User: An arginine stands beside a run of leucines on one helix of my target, a Bacteroidales RNA polymerase sigma-70 factor of expansion family 1. What does this site want from a 64-residue minibinder?

Target: MRKPRNVTDSNMTFDNIYSEYYQRCFLFAKSYLHDEMLSKDIVSEAMITLWTTMKTEEVDNVRAFLMTVVKNQSLNHLRNEHLRMEARENILNDELYELDFRISSLDACNPTDIFSEEIDRIVNRTLDTLPLQTRNVFRMSRYENKSIKEIADALNISVKGVDYHISKALKALRVSLKDYLYLFFF

Starting binder: MSLYERLRYWYDRFMALGESDDVIPKPDNTPEQDRRNKEPLREVDEAFVIFIEVLKEYLKELAQ

In silico complex, binder last:
């Protein structure tokens, strides 16, 4: 970042930025790190970095700044984990391969804010075609952030039943999105 | 890596991961089969989340 300037980001207080972006940054980090405490630490550090930077430099896009810091710090942690796993005498190739996949996926991700009502409509229309319990399980898992056990208890079904419903929902979404996107992009 | 290339990567990943029948736990699966299916199911779920995020960004760029 460079010298300070008067931009729209200077009109937001840090408290407003924190409230608006903390959960989004946290879920983003957690989706790659699979570690709640580490994800909280990374987001807290990104917020401190933003706060410090805003005191002395211009920030053109606060959202992009935060998500970029979170992405880079998450990548650093995954890469360090990869190095530690490579040094283990009994490391399994499948464990390294899974970690490599998360690193590659995060490195490829553009974490800027993404908006589209059309895609939300396709997802919701697909979920509406599913049996009620399948739809409810998927929404509880995806949008309410409930664990498999919490969902199973709430709906009085087995953990295997929860996994079944999630997999069925994902299969239906795969089909609907493949059909929608084939002619436009691929 | 361009936004289109990111979209293509996550589209291909989400579509390829979802092709296996092993992702869907079946009532007659043994406990070992259920354990093996958990990681592929999580991989598809993660790819879905990312693909939707990238797709929304791509469509935002096209709508400008």
């Amino acid at each position: 970042m460079r010298k300070p300037r008067n931009v729209t980001d200077s009109n937001m207080t840090f408290d407003n930025i924190y409230s608006e972006y903390y959960q989004r940054c946290f879920l983003f980090a957690k989706s790659y790190l699979h570690d709640e405490m580490l994800s909280k630490d990374i987001v807290s550090e990104a917020m401190i970095t933003l706060w410090t930077t805003m005191k002395t430099e211009e920030v053109d896009n606060v959202r992009a700044f935060l998500m970029t810091v979170v992405k880079n710090q998450s990548l650093n942690h995954l890469r360090n984990e990869h190095l530690r796993m490579e040094a283990r005498e009994n490391i399994l190739n499948d464990e390294l391969y899974e970690l490599d996949f998360r690193i590659s996926s995060l490195d490829a991700c553009n974490p800027t804010d993404i908006f589209s009502e059309e895609i939300d409509r396709i997802v919701n229309r697909t979920l509406d075609t599913l049996p009620l319990q399948t739809r409810n399980v998927f929404r509880m898992s995806r949008y309410e952030n409930k664990s498999i056990k919490e969902i199973a208890d709430a709906l009085n079904i087995s953990v295997k039943g929860v996994d079944y419903h999630i997999s069925k929902a994902l299969k239906a979404l795969r089909v609907s999105l493949k059909d929608y996107l084939y002619l436009f992009f691929f | 890596m361009s936004l289109y290339e990111r979209l293509r990567y996550w589209y291909d990943r989400f579509m390829a991961l979802g092709e296996s029948d092993d992702v869907i736990p079946k009532p007659d699966n043994t406990p070992e089969q259920d354990r093996r299916n958990k990681e592929p199911l999580r991989e598809v779920d993660e790819a879905f989340v990312i693909f939707i995020e990238v797709l929304k960004e791509y469509l935002k760029e096209l709508a400008q």

Advisor: Every structure and outcome here is computed, and none is measured. The binder meets the site with two helices and the loop between them. Residues numbered above 100, including that arginine, Arg174, are the target's; the rest are the binder's. Each step is compared with the parent, the best design so far.

User: My colleague thinks Asp34→Gln with Ile52→Val binds more poorly than the parent. Is that true?

Advisor: Yes, predicted binding is weaker, so the parent stays. In its second helix, Asp34 forms a salt bridge with target Lys160, and Ile52 rests against Ile119 and Leu177. The variant has no reliable pose, and either the lost charge or the shorter side chain could be responsible.

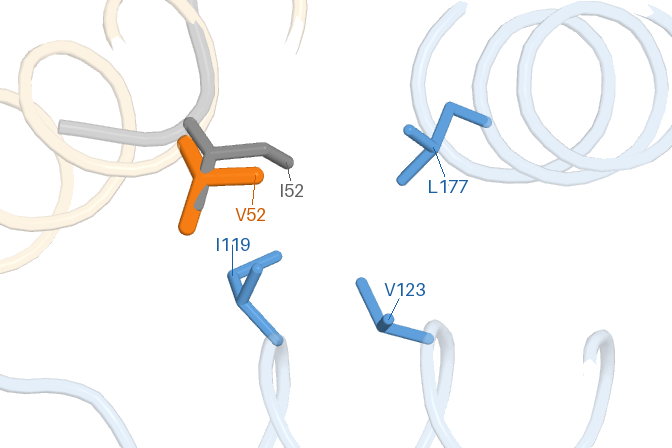
Ile52→Val overlaid on the parent's pose near target Ile119, Val123 and Leu177, with the old side chain gray, the new one orange and target residues blue. Dashes in these pictures mark polar contacts in a single prediction; some don't hold up in repeat predictions, and the text doesn't count them.

User: Is binding impaired by Ile24→Thr with Val49→Asp?

Advisor: Not at all; it is predicted to be greatly enhanced, and this becomes the parent. In the loop, Ile24 only grazes the target, whereas Thr24 lies against Tyr164 and hydrogen-bonds to Ser167 and Lys171. On the second helix, Asp49 keeps valine's contact with Arg142 and adds a salt bridge. Both seem to suit their polar surroundings, but they arrive together and the pose shifts, so neither earns sole credit.

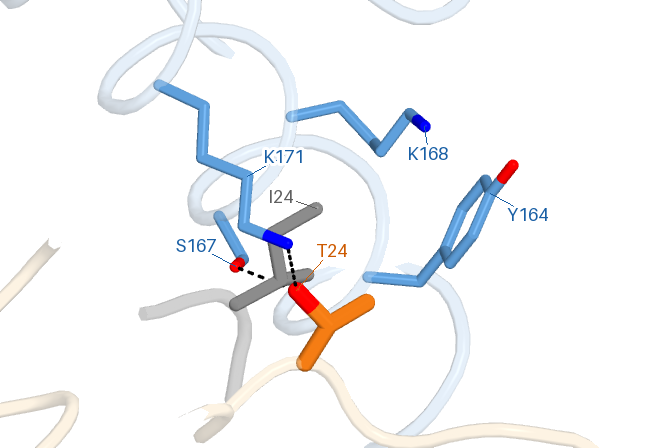
Ile24→Thr beside target Tyr164, Ser167, Lys168 and Lys171.

User: Is Asp45→Pro worth pursuing?

Advisor: No, modelled binding is far worse, so Asp45 stays. Proline keeps the backbone hydrogen bond to target Arg142 and the contact with Leu170, but loses the salt bridge to Arg142 and may strain the second helix. The binder shifts, and Thr24 loses its bond to Ser167.

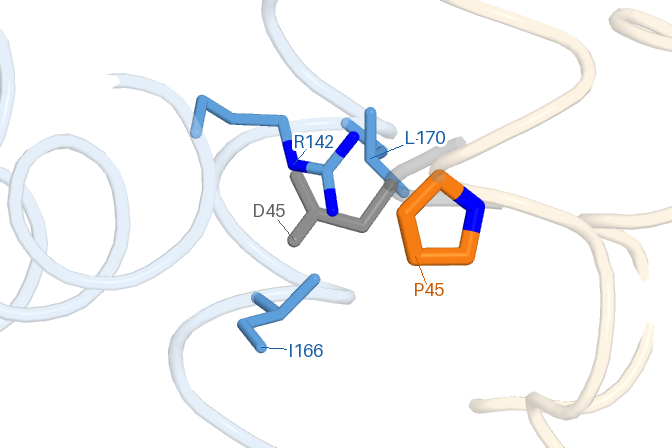
Asp45→Pro with target Arg142, Ile166 and Leu170.

User: Is Met15→Gln an improvement over the parent?

Advisor: No, it is predicted to be on par, and the parent is unchanged. Met15, on the first helix, lies against target Arg174, Leu177 and Lys178. Glutamine gives up Leu177 but hydrogen-bonds to the side chain and backbone of Arg174, apparently an even trade.

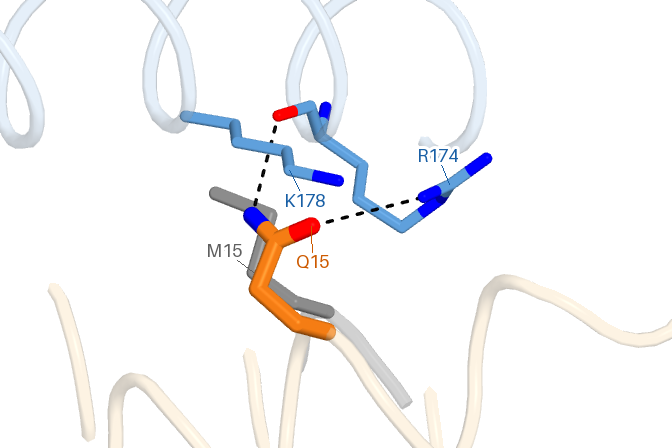
Met15→Gln beside target Arg174 and Lys178.

User: Does Arg8→Met together with Met15→Gln improve complementarity?

Advisor: Yes, computed binding improves, and both swaps are carried forward. Gln15 bonds to Arg174 as before, while Met8, also on the first helix, gives up arginine's contact with target Phe185 and finds no steady partner. Elsewhere, Glu19 gains a salt bridge to Arg174 and Val23 meets Ser167. Since Gln15 alone is neutral, Met8 appears to make the difference, alone or in combination, presumably indirectly.

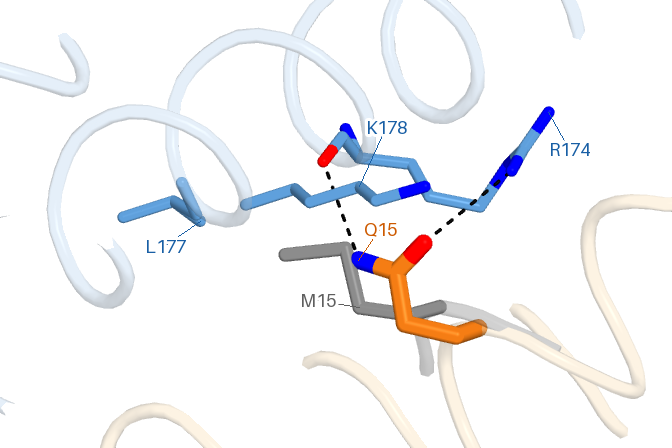
Met15→Gln with target Arg174, Leu177 and Lys178.

User: Does Arg36→Glu weaken binding, as my colleague suspects?

Advisor: Yes, the prediction agrees, and Arg36 stays. Neither residue at this second-helix position touches the target steadily, yet the Glu19 bridge to Arg174 and the Val23 contact with Ser167 disappear. Local contacts do not explain why.

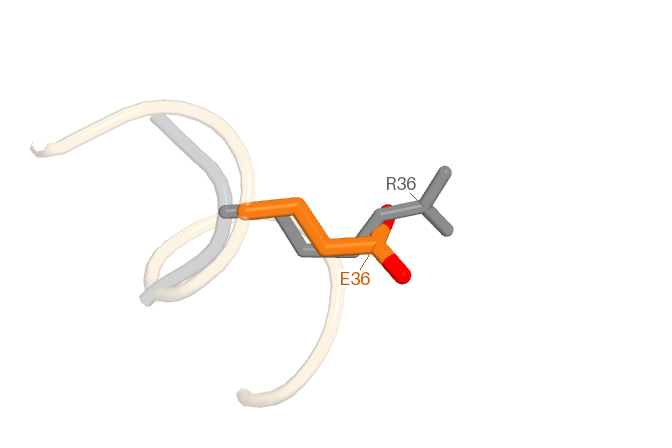
Arg36→Glu, with no target residue close enough to draw.

User: Is binding impaired by Val23→Pro?

Advisor: Yes, severely in the prediction, so the swap is dropped. Proline loses valine's contact with target Ser167, and neighbouring Thr24 loses its hydrogen bond there. Gln15 also loses part of its hold, although Phe14 and Leu17 gain contact with Leu170. Proline's rigid backbone may reshape the loop.

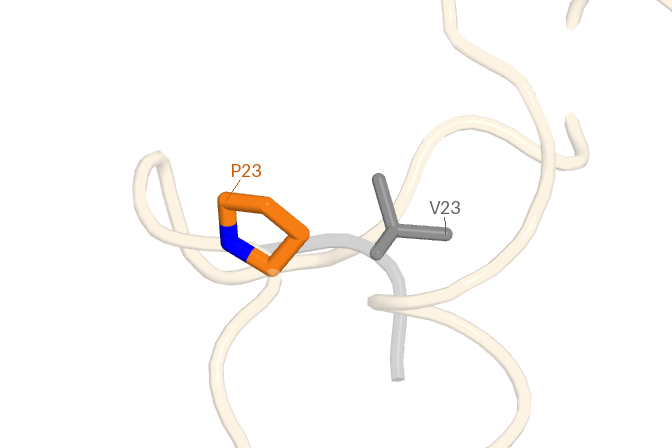
Val23→Pro, with no target residue near enough to show.

User: Is Gln15→Ser with Thr24→Tyr worth pursuing?

Advisor: No, it is expected to bind far worse, and the parent stands. The short serine only brushes target Arg174, losing glutamine's hydrogen bonds. Tyrosine lies against Ser167 and Lys171 without threonine's bond to Ser167, and the loop's contacts rearrange. Lost hydrogen bonding at either position could account for this.

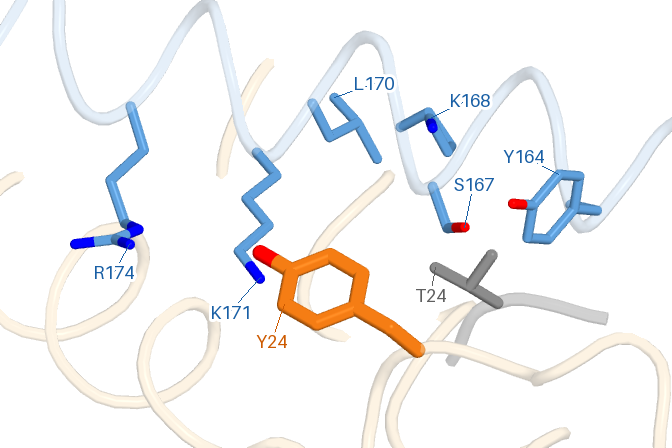
Thr24→Tyr among target residues including Tyr164, Ser167 and Lys171.

User: Is Lys26→Glu an improvement over the parent?

Advisor: No, predicted binding declines, so Lys26 stays. This loop position bonds to target Lys160 through its backbone with either side chain. Elsewhere, Val23 leaves Ser167 and binder Lys38 loses its salt bridge with Asp163, so the charge reversal may act indirectly.

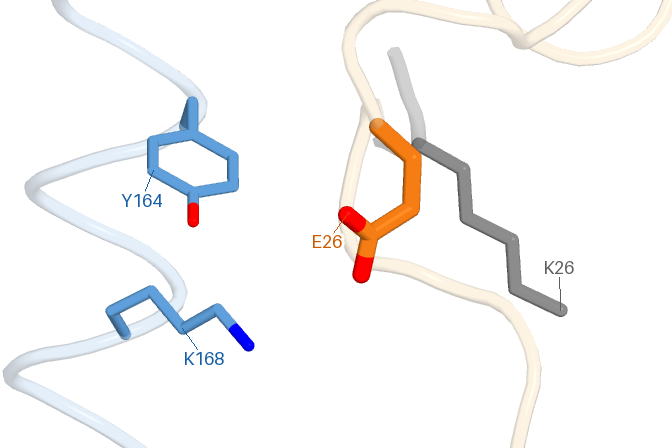
Lys26→Glu near target Tyr164 and Lys168.

User: Does Glu19→Gln improve complementarity?

Advisor: No, modelled binding worsens sharply, and Glu19 is kept. Glutamine is similar in size but uncharged, and the salt bridge from the first helix to target Arg174 fades to a glancing touch. The pose shifts, and Gln15 loses its bond to that arginine's side chain. The negative charge probably anchors this region.

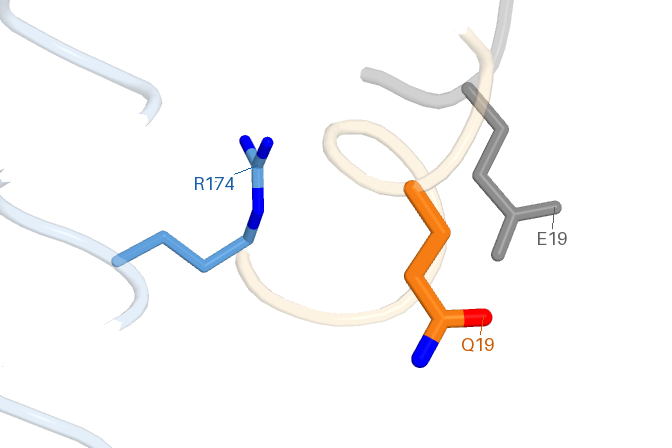
Glu19→Gln beside target Arg174.

User: My colleague expects Thr24→Ile with Phe51→Ala to bind more poorly. Does it?

Advisor: Yes, far more poorly by prediction, so neither is kept. The variant cannot be placed reliably. Isoleucine lacks the hydroxyl that bonds to target Ser167, and alanine removes a second-helix ring that covers Leu177 and Leu181. Their effects cannot be separated here.

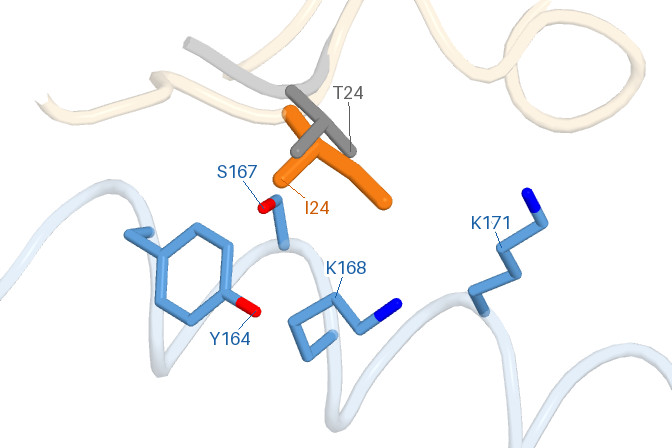
Thr24→Ile overlaid on the parent's pose near target Tyr164, Ser167, Lys168 and Lys171.

User: Is binding impaired by Gln15→Phe with Tyr58→Met?

Advisor: Yes, computed binding is impaired, and the parent remains. Phe15 spreads over target Arg174, Leu177, Lys178 and Leu181 but cannot supply glutamine's hydrogen bonds. Met58, on the second helix, touches Phe185 as tyrosine does. The pose shifts, Glu19 loses its bridge, and binder Arg42 replaces Lys38 opposite Asp163. Extra packing may not repay the polar losses around Arg174, though Met58 could contribute.

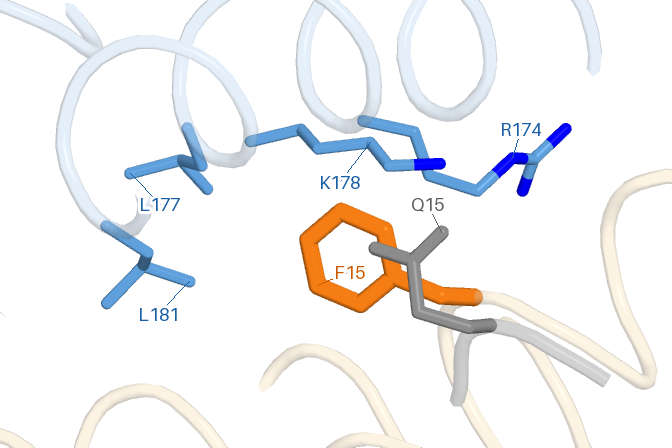
Gln15→Phe with target Arg174, Leu177, Lys178 and Leu181.

User: Is Tyr11→Gly with Val44→Asp worth pursuing?

Advisor: No, predicted binding is far weaker, and both are dropped. No dependable pose emerges. In the parent, Tyr11 lies against target Lys178 and Leu181, and Val44 just reaches Leu170. Glycine removes the ring and may loosen the first helix, while aspartate puts a charge near a leucine; either could be costly.

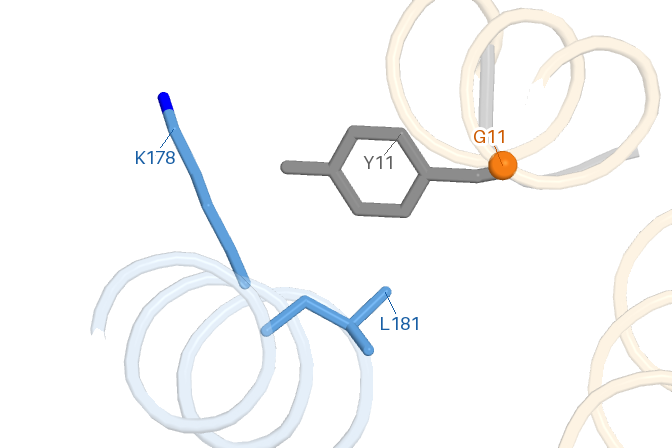
Tyr11→Gly overlaid on the parent's pose near target Lys178 and Leu181.

User: Is Val44→Phe an improvement over the parent?

Advisor: Yes, it is a predicted improvement and becomes the parent. Where valine skims target Leu170, the ring reaches from the second helix to settle against Leu170 and Lys171, probably filling spare room. Val23 now meets Ser167 through a backbone hydrogen bond, and Tyr58 gains contact with Phe184.

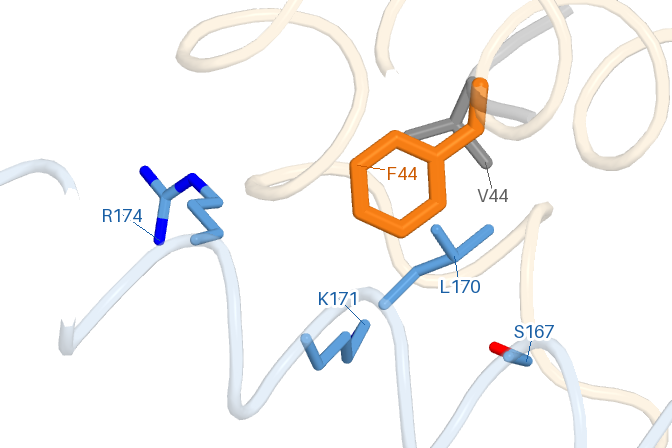
Val44→Phe with target Ser167, Leu170, Lys171 and Arg174.

User: Does Ile52→Asp improve complementarity?

Advisor: No, modelled binding worsens greatly, so Ile52 stays. The variant has no trustworthy pose. Isoleucine touches target Ile119 and Leu177 only lightly, but burying a charge beside those hydrophobic residues is probably expensive.

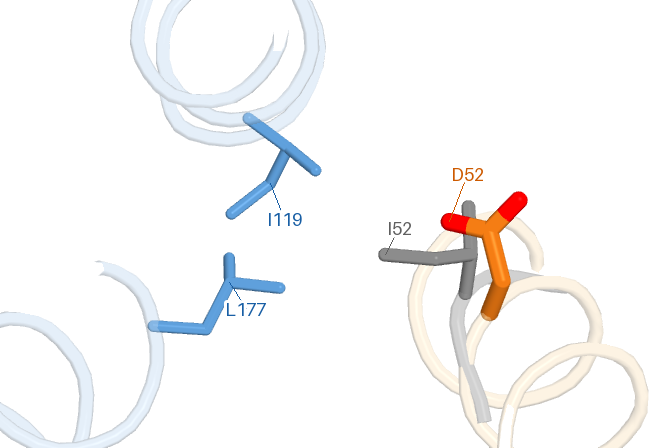
Ile52→Asp overlaid on the parent's pose near target Ile119 and Leu177.

User: Which design is best overall?

Advisor: The one carrying Arg8→Met, Met15→Gln, Ile24→Thr, Val44→Phe and Val49→Asp. It is predicted to bind far better than the start, with a confidently modelled interface.

Final binder: MSLYERLMYWYDRFQALGESDDVTPKPDNTPEQDRRNKEPLREFDEAFDIFIEVLKEYLKELAQ

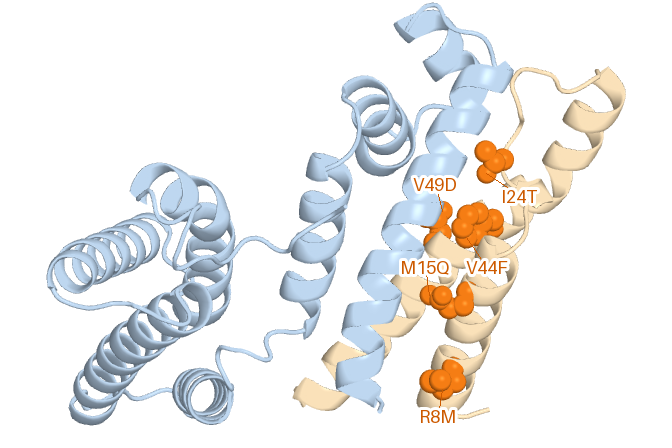
The final complex, with the target pale blue, the binder pale orange and side chains that differ from the start as orange spheres.

User: So what does this target want from a binder?

Advisor: The predictions favor a hydrophobic core with well-matched polar edges. On the binder's second helix, Phe44, Phe48, Phe51, Leu55 and Leu59 cover the target's leucines from Leu170 to Leu181, along with Ile119 and Phe138. Tyr11 joins them from the first helix. Position 44 does better with a ring than with valine, and position 52 is best left as isoleucine.

Around that core, they favor acids facing the target's basic residues: Glu19 at Arg174, Asp45 and Asp49 at Arg142, and Asp34 at Lys160. The evidence is cleanest for Glu19. A small hydroxyl-bearing residue at 24 appears to suit Ser167, and glutamine at 15 bonds to Arg174, though alone it only matches methionine.

They disfavor proline at 23 or 45, a charge at 52, neutralizing Glu19, and glutamate in place of Lys26 or Arg36. Stripping the rings from Tyr11 or Phe51 also looks risky, although that evidence comes only from paired swaps.